The target was competence protein J (ComJ) from Pseudomonadota, possibly a single domain of it: MATTVGLEVSYGQLAVFASSLKQPFNDWTDQHVSQGFAWRPGSVSFRTMVEAGRHSIEIDVANHVGAIHADVVRVIEVPFESPADGAVEVGSIAETVPLSLPPGSFLLRCEFLQPAGGAGERVRLTFAKKDAPRFAVVRADPELSASGELLTTAQPAPG

The starting binder was a nanobody, numbered sequentially along its chain: DVQLVESGGGLVNPGGSLRLSCAASGRTISNYAMGWFRQAPGKEREFVVAILSDGTTYDAVSLEGRFTISRDNAKNTVYLQINSLRPEDTAVYYCASAERDLYGFSSASLMYDYWGQGTLVTVSS

A model of the two together, with the target as the first chain:
């Protein structure tokens, strides 16, 4: 079942990472900025639509990802391996919240939705169990420039 | 309107040192992320070093600590100290400023909003 959490985003990024990582955030290069994400095993950071502010994050664990609605403005998919203890965090530099996932291999879909009637920023994270998940910018907006090969490695942010 | 003006470039011998300056107007540099980038002929622009508003600095690991950023808030000026110069350091050096601090993004040139016109450093072979 889906759950919704509110959290404060800071420094233009939303991250999903294994709780055990000591340096959970990523160092962004220009290619990462252009494609909208920075990924390494155990940690992904997604570029947010705004630099800072309250976000409503809908989190769902599903068997597959569904159709993408027209009101979704950016969609990025990456592999995500949930650790054996299932301990994951969702958050930003300012704030993180714990998430318990089944262990194993997932496709993580991050969807940024258009704000509804003065409501804050809305994000949907879907973890779909999948043997060979992929990297994709499924829907780009004018802030992204995701032509060509995606960069699928990153260094931890210094720290 | 923000302006950044680099100075201090020139011809230097290998093993030498050089200090570049970036005089800023139109903003108070202590409130913003400031960075140095460089571009060698035929190469892409490359991150060198940055300083965030709280004074935290980040440098490109590949440059082996030879590059140090500092600032003089009274003069509204950012400096780049380059030590142990090598021929591969030959490049145009650019000062840049971002609207907000760049935690995690300091090496990404696309995140900087204002740029100087650059100053040329040539290291003789």

All structures and binding effects described here were predicted by computation, and none was measured.

## Candidate 1: positions 104 and 105

With G104A and F105V in the binder's CDR3, interaction with the target was predicted to be strongly disfavoured relative to the starting design, which remained the reference. G104 had made a backbone-to-backbone hydrogen bond with target W28, while F105 lay against target G12, Q13, W28 and V33. The candidate could not be placed reliably. Short, branched valine may have reached too little of that surface, although the alanine could also have contributed.

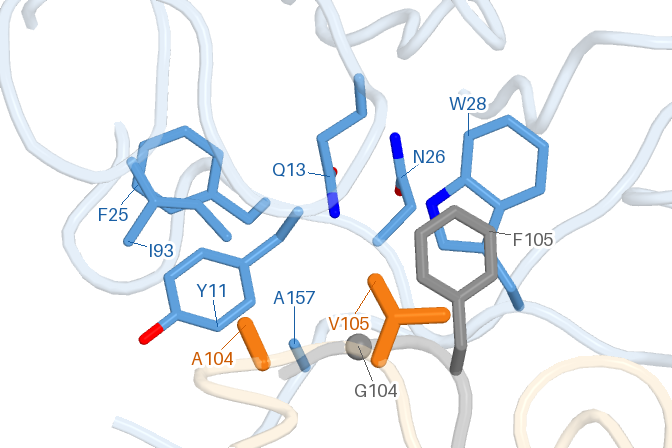
G104A and F105V near target Q13, N26 and W28, with old side chains gray, new ones orange and target residues blue. Here and below, any dashes link polar atoms that lie close in one sampled model; some don't hold up in repeat predictions, and the text doesn't count them.

## Candidate 2: positions 103 and 104

Y103R with G104R gave a large predicted loss of affinity and was not kept. Binder Y103 had rested on target Y11, F25 and I93, its backbone hydrogen-bonded to Q13. No dependable binding geometry emerged, plausibly because two long cations suited this largely nonpolar patch poorly.

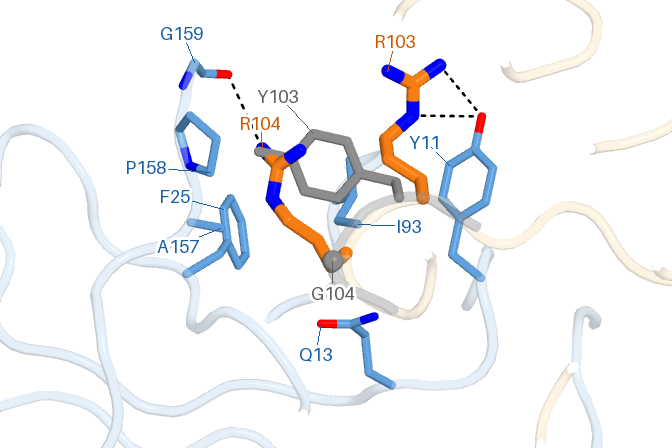
Y103R and G104R near target Y11, Q13, F25 and I93.

## Candidate 3: positions 103, 105 and 110

According to the model, Y103E, F105Y and L110N together likely diminished binding greatly, and the reference stood. Binder L110 had touched target D30 and V33 and bonded to D30 through its backbone. All three changes added polarity where side chains had been packing, which may explain why the complex became uncertain.

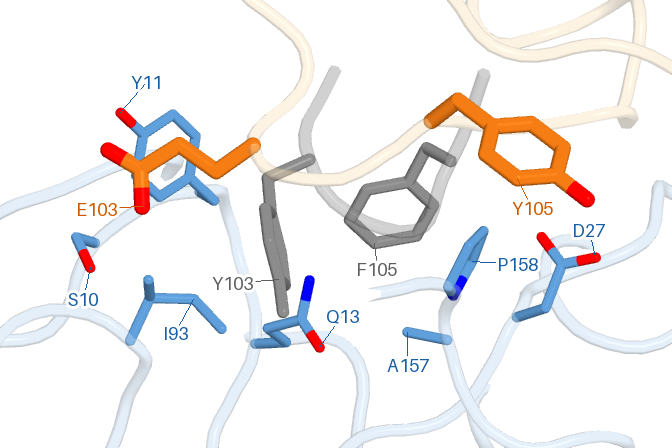
Y103E and F105Y, laid onto the earlier design's pose, near target Y11, Q13 and I93.

## Candidate 4: positions 103 and 105

Y103L and F105M were expected to leave the binder far less able to bind, and were dropped. Both preserved hydrophobicity, but they removed the rings that had met target Y11 and W28, and no convincing complex formed. Nonpolar character alone was apparently insufficient in this pair of positions.

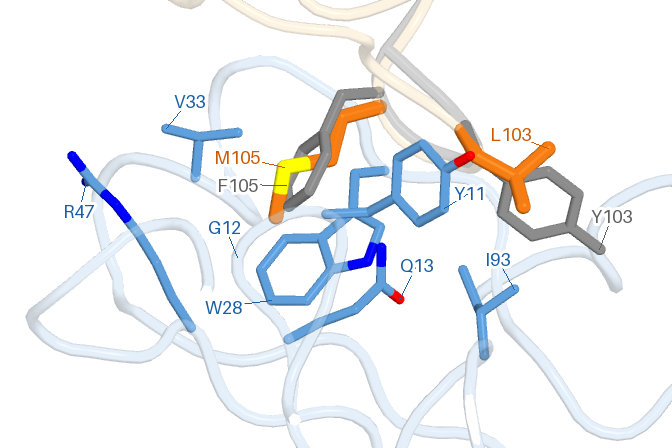
Y103L and F105M near target Y11, W28, V33 and I93.

## Candidate 5: positions 101 and 110

Under D101N and L110E, the modelled interaction was heavily disfavoured, so neither was retained. Binder D101 had only grazed target Y11, whereas L110 had sat against target D30 and V33. The candidate's placement was unresolved. Glutamate beside the acidic D30 was the more obvious suspect, though it was not tested alone.

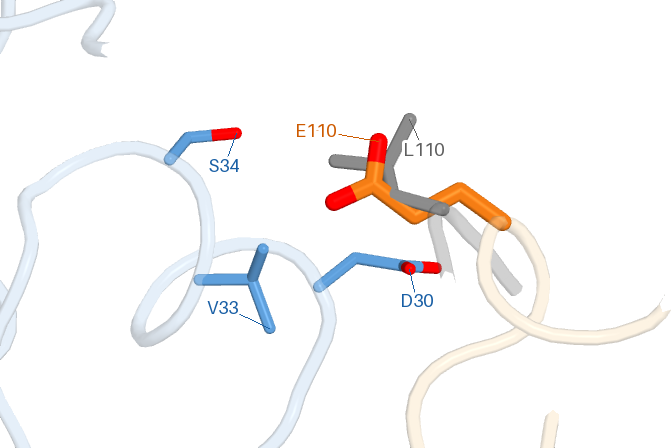
L110E near target D30, V33 and S34.

## Candidate 6: positions 104 and 106

G104N with S106A brought a predicted gain in affinity and became the reference. Binder N104 kept glycine's backbone bond to target W28, added hydrogen bonds to target Q13 and the backbone of N26, and packed against A157. Binder Y103 lost its own bond to Q13.

Asparagine's compact amide can both donate and accept hydrogen bonds, which suits such a polar site. Position 106 made no lasting contact before or after, so N104 was the likelier cause, without being isolated.

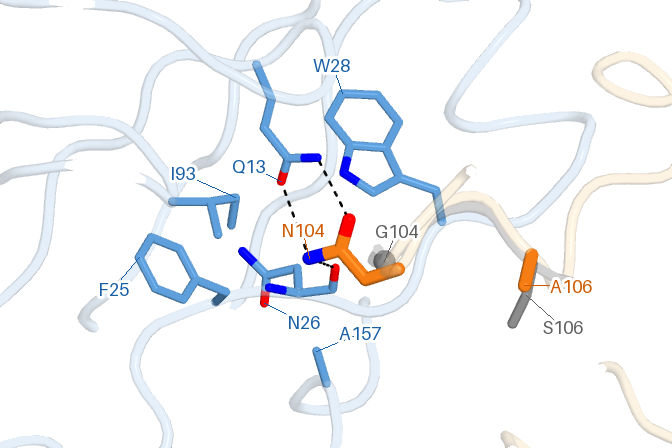
G104N and S106A near target Q13, N26, W28 and A157.

## Candidate 7: positions 104 and 105

The model suggested that N104G with F105M diminished binding, and the reference was unchanged. Glycine held only the backbone bond to target W28, giving up the links to Q13, N26 and A157. Binder M105 touched target Q13 and W28 but missed G12 and V33. Binder Y103 regained its Q13 bond and its contact with F25, and binder D101 settled on target Y11, apparently without making up the difference.

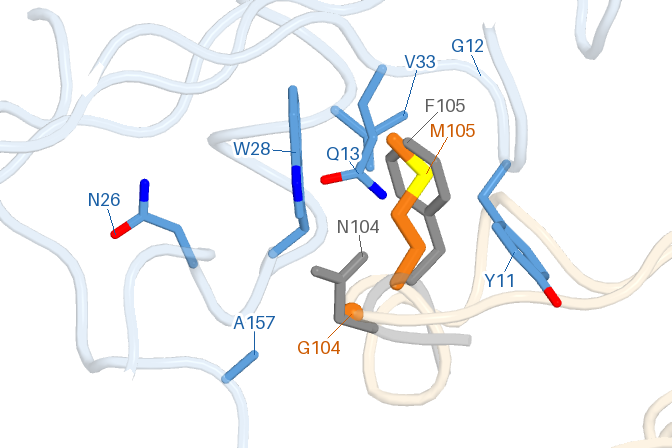
N104G and F105M near target Q13, N26, W28 and V33.

## Candidate 8: positions 58 and 102

Y58V in CDR2 and L102Q in CDR3 were predicted to leave the binder much less able to bind, and were discarded. Binder Y58 had leaned on target P158, while L102 scarcely met target Y11. No trustworthy complex resulted. Aromatic rings stack well on proline, so valine may have removed useful support, but these sparse contacts did not explain so large a loss.

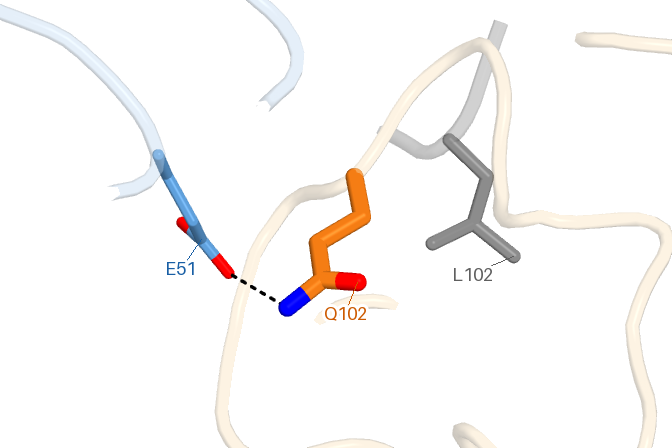
L102Q near target E51.

## Candidate 9: positions 104, 110 and 111

With N104P, L110Y and M111V, predicted interaction was sharply disfavoured, and the reference stayed. The binder had no well-defined position on the target. Proline lacks both a backbone NH and a side-chain amide, so it could hardly have reproduced N104's hydrogen bonds. The other changes reshaped both binder side chains covering target V33, leaving several possible causes.

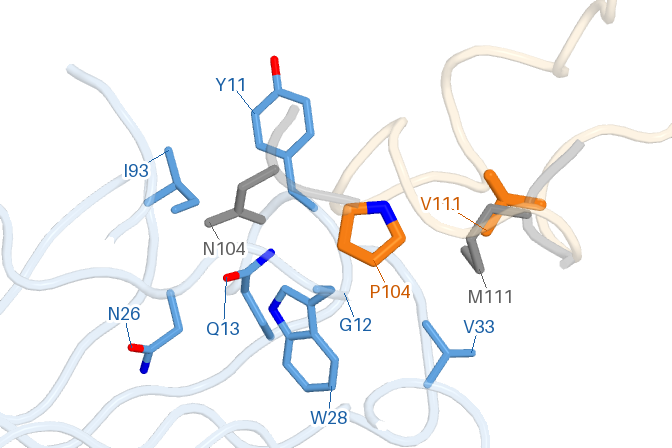
N104P and M111V, laid onto the earlier design's pose, near target Q13, N26, W28 and V33.

## Candidate 10: positions 101 and 104

D101W with N104R produced a steep fall in predicted affinity and was set aside. Binder D101 had merely brushed target Y11 and E51, but N104 had bonded to target Q13, N26 and W28. No reliable arrangement was found. Arginine was perhaps too long for asparagine's site, and the bulky tryptophan may have added strain.

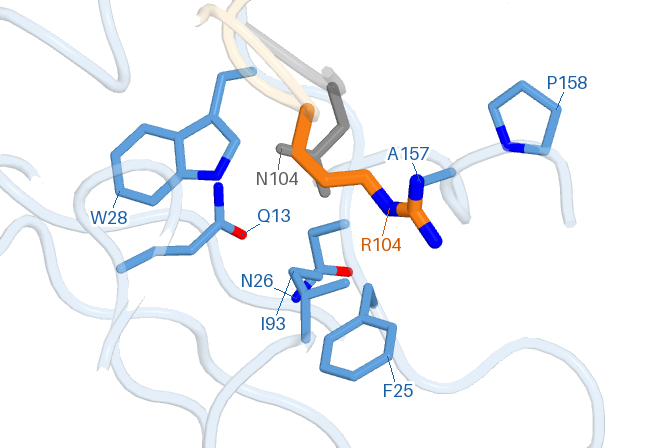
N104R near target Q13, F25, N26 and W28.

## Candidate 11: positions 53 and 105

By the model's account, S53A in CDR2 with F105M likely enhanced binding, and this candidate became the reference. Position 53 had no persistent target contact in either form, and M105 kept only target W28 among phenylalanine's partners. Elsewhere, binder Y58 gained a hydrogen bond to target D27, binder D101 packed on target Y11, and binder A108 formed a backbone bond with target W28.

Flexible methionine may have let the loop settle differently, or A53 may have acted indirectly. F105M had earlier accompanied predicted losses, so any benefit seemed to depend on its surroundings.

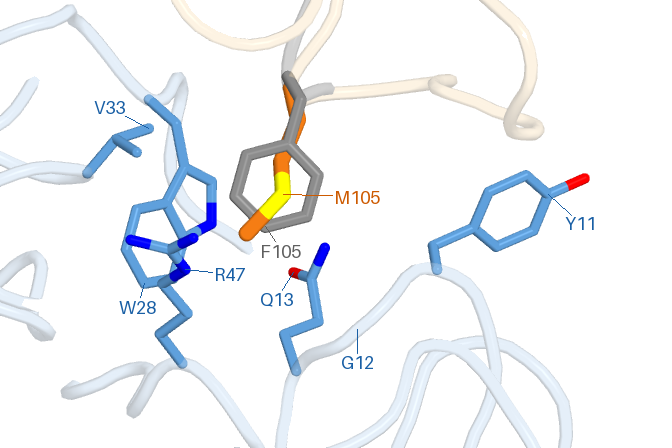
F105M near target G12, Q13, W28 and V33.

## Candidate 12: positions 101 and 103

D101W and Y103I were expected to make the binder far less capable of binding, and were not carried forward. W101 still touched target Y11, while I103 preserved contact with target Y11 and I93 and made a backbone bond to Q13. However, binder Y58 and N104 lost their hydrogen bonds to target D27 and Q13 respectively, and binder R100 lost its salt bridge to target E51. The altered shapes probably disturbed polar contacts beyond their own sites.

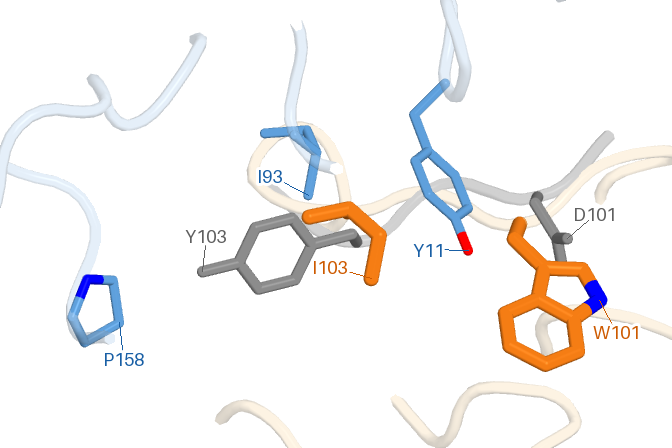
D101W and Y103I near target Y11, I93 and P158.

## Candidate 13: positions 100, 102 and 107

Under R100L, L102F and S107A, computed interaction was strongly disfavoured, and the reference held. Binder R100 had paired with target E51, albeit close to the like-charged R47, and L100 made no stable contact. Alanine lacked the hydroxyl with which S107 had bonded to target D27.

The binder shifted, bringing F102 onto target F135, E149 and L150 and A107 onto A146, while binder Y103 left target I93 and binder A108 left target W28 and T29. The new nonpolar contacts apparently could not replace the original ones.

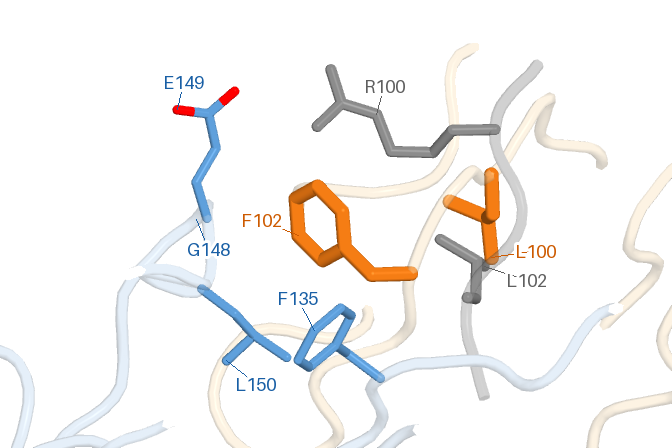
R100L and L102F, with the old binder laid onto the new pose, near target F135, E149 and L150.

## Candidate 14: positions 104 and 108

N104G with A108T led to a large predicted affinity loss and was rejected. G104 surrendered all of asparagine's hydrogen bonds, even the backbone bond to target W28. Binder T108 kept its own W28 bond, packed on target W28, T29 and V33, and bonded to D30, but binder L110 lost its hold on D30. Threonine may thus have displaced a neighbour, compounding the removal of the amide.

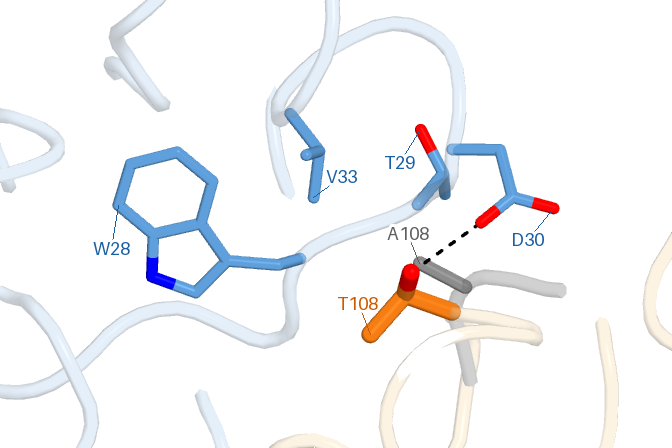
A108T near target W28, T29, D30 and V33.

## Candidate 15: positions 99, 100 and 111

The model indicated that E99D, R100G and M111L likely enhanced binding, and they entered the reference. Position 99 remained without regular target contact, and L111 covered target V33 as methionine had. G100 gave up the salt bridge to target E51 but also removed a positive charge near target R47. Relief of that repulsion, greater loop freedom or a better leucine fit could each have helped. The salt bridge was evidently dispensable here.

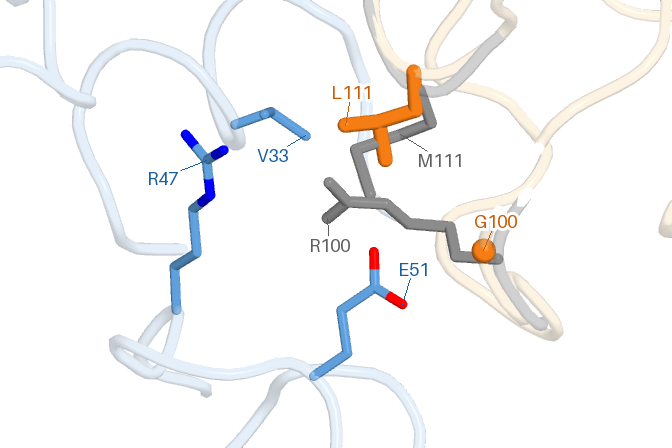
R100G and M111L near target V33, R47 and E51.

## Candidate 16: positions 101, 107 and 109

D101L, S107N and S109G were predicted to leave the binder less able to bind, and were not adopted. L101 still packed on target Y11, but N107 lost serine's bond to target D27, and G109 kept only the backbone bond to target D30. Binder Y58 and framework residue V61 also lost contact with D27, and Y58 left target P158. Small hydroxyl groups seemed better matched to these two aspartates.

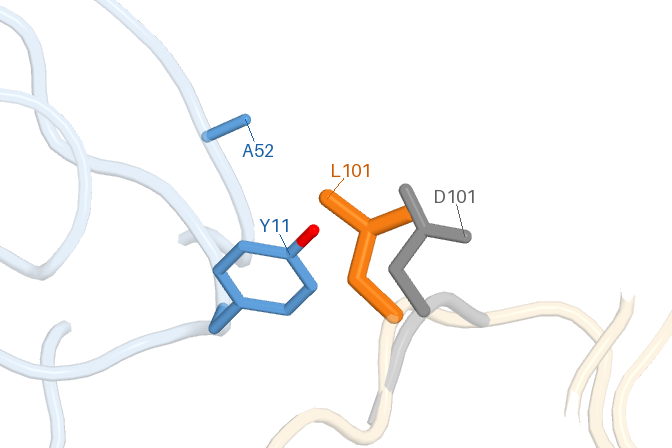
D101L near target Y11 and A52.

## What the predictions favoured

The best design was candidate 15, carrying S53A, E99D, R100G, G104N, F105M, S106A and M111L. It had a confidently modelled interface and far better predicted binding than the start.

Its sequence was: DVQLVESGGGLVNPGGSLRLSCAASGRTISNYAMGWFRQAPGKEREFVVAILADGTTYDAVSLEGRFTISRDNAKNTVYLQINSLRPEDTAVYYCASADGDLYNMASASLLYDYWGQGTLVTVSS

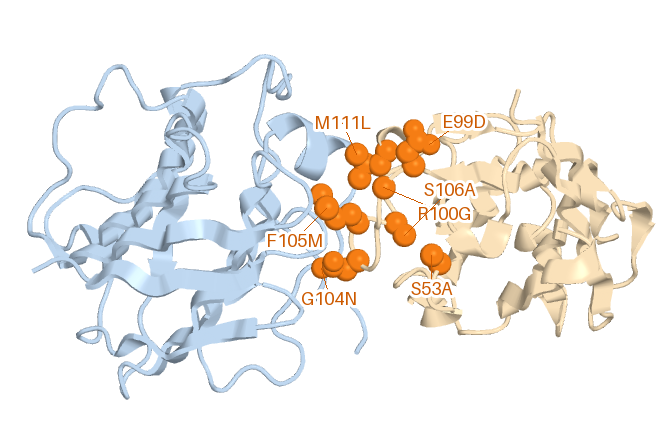
The whole final complex, with the target pale blue, the binder pale orange and side chains that differ from the start as orange spheres.

The predictions favoured a CDR3 that hydrogen-bonded along the target's stretch from N26 to D30. Binder N104 supplied a compact amide for target Q13 and N26, the backbones of binder 104 and 108 paired with target W28, and binder S107 and S109 offered small hydroxyls to target D27 and D30.

Around these bonds, the favoured packing placed binder Y103 on target Y11 and I93, binder D101 on Y11, and binder M105 on target W28. Binder A108, L110 and L111 gave nonpolar cover to target V33. Outside CDR3, binder Y58 and V61 met target D27 and P158.

The predictions argued against losing the ring at binder 58 or 103, replacing N104 or the two contacting serines, putting tryptophan at 101, or making 110 polar or acidic. Because every candidate combined changes, these cautions remained inferences from combinations.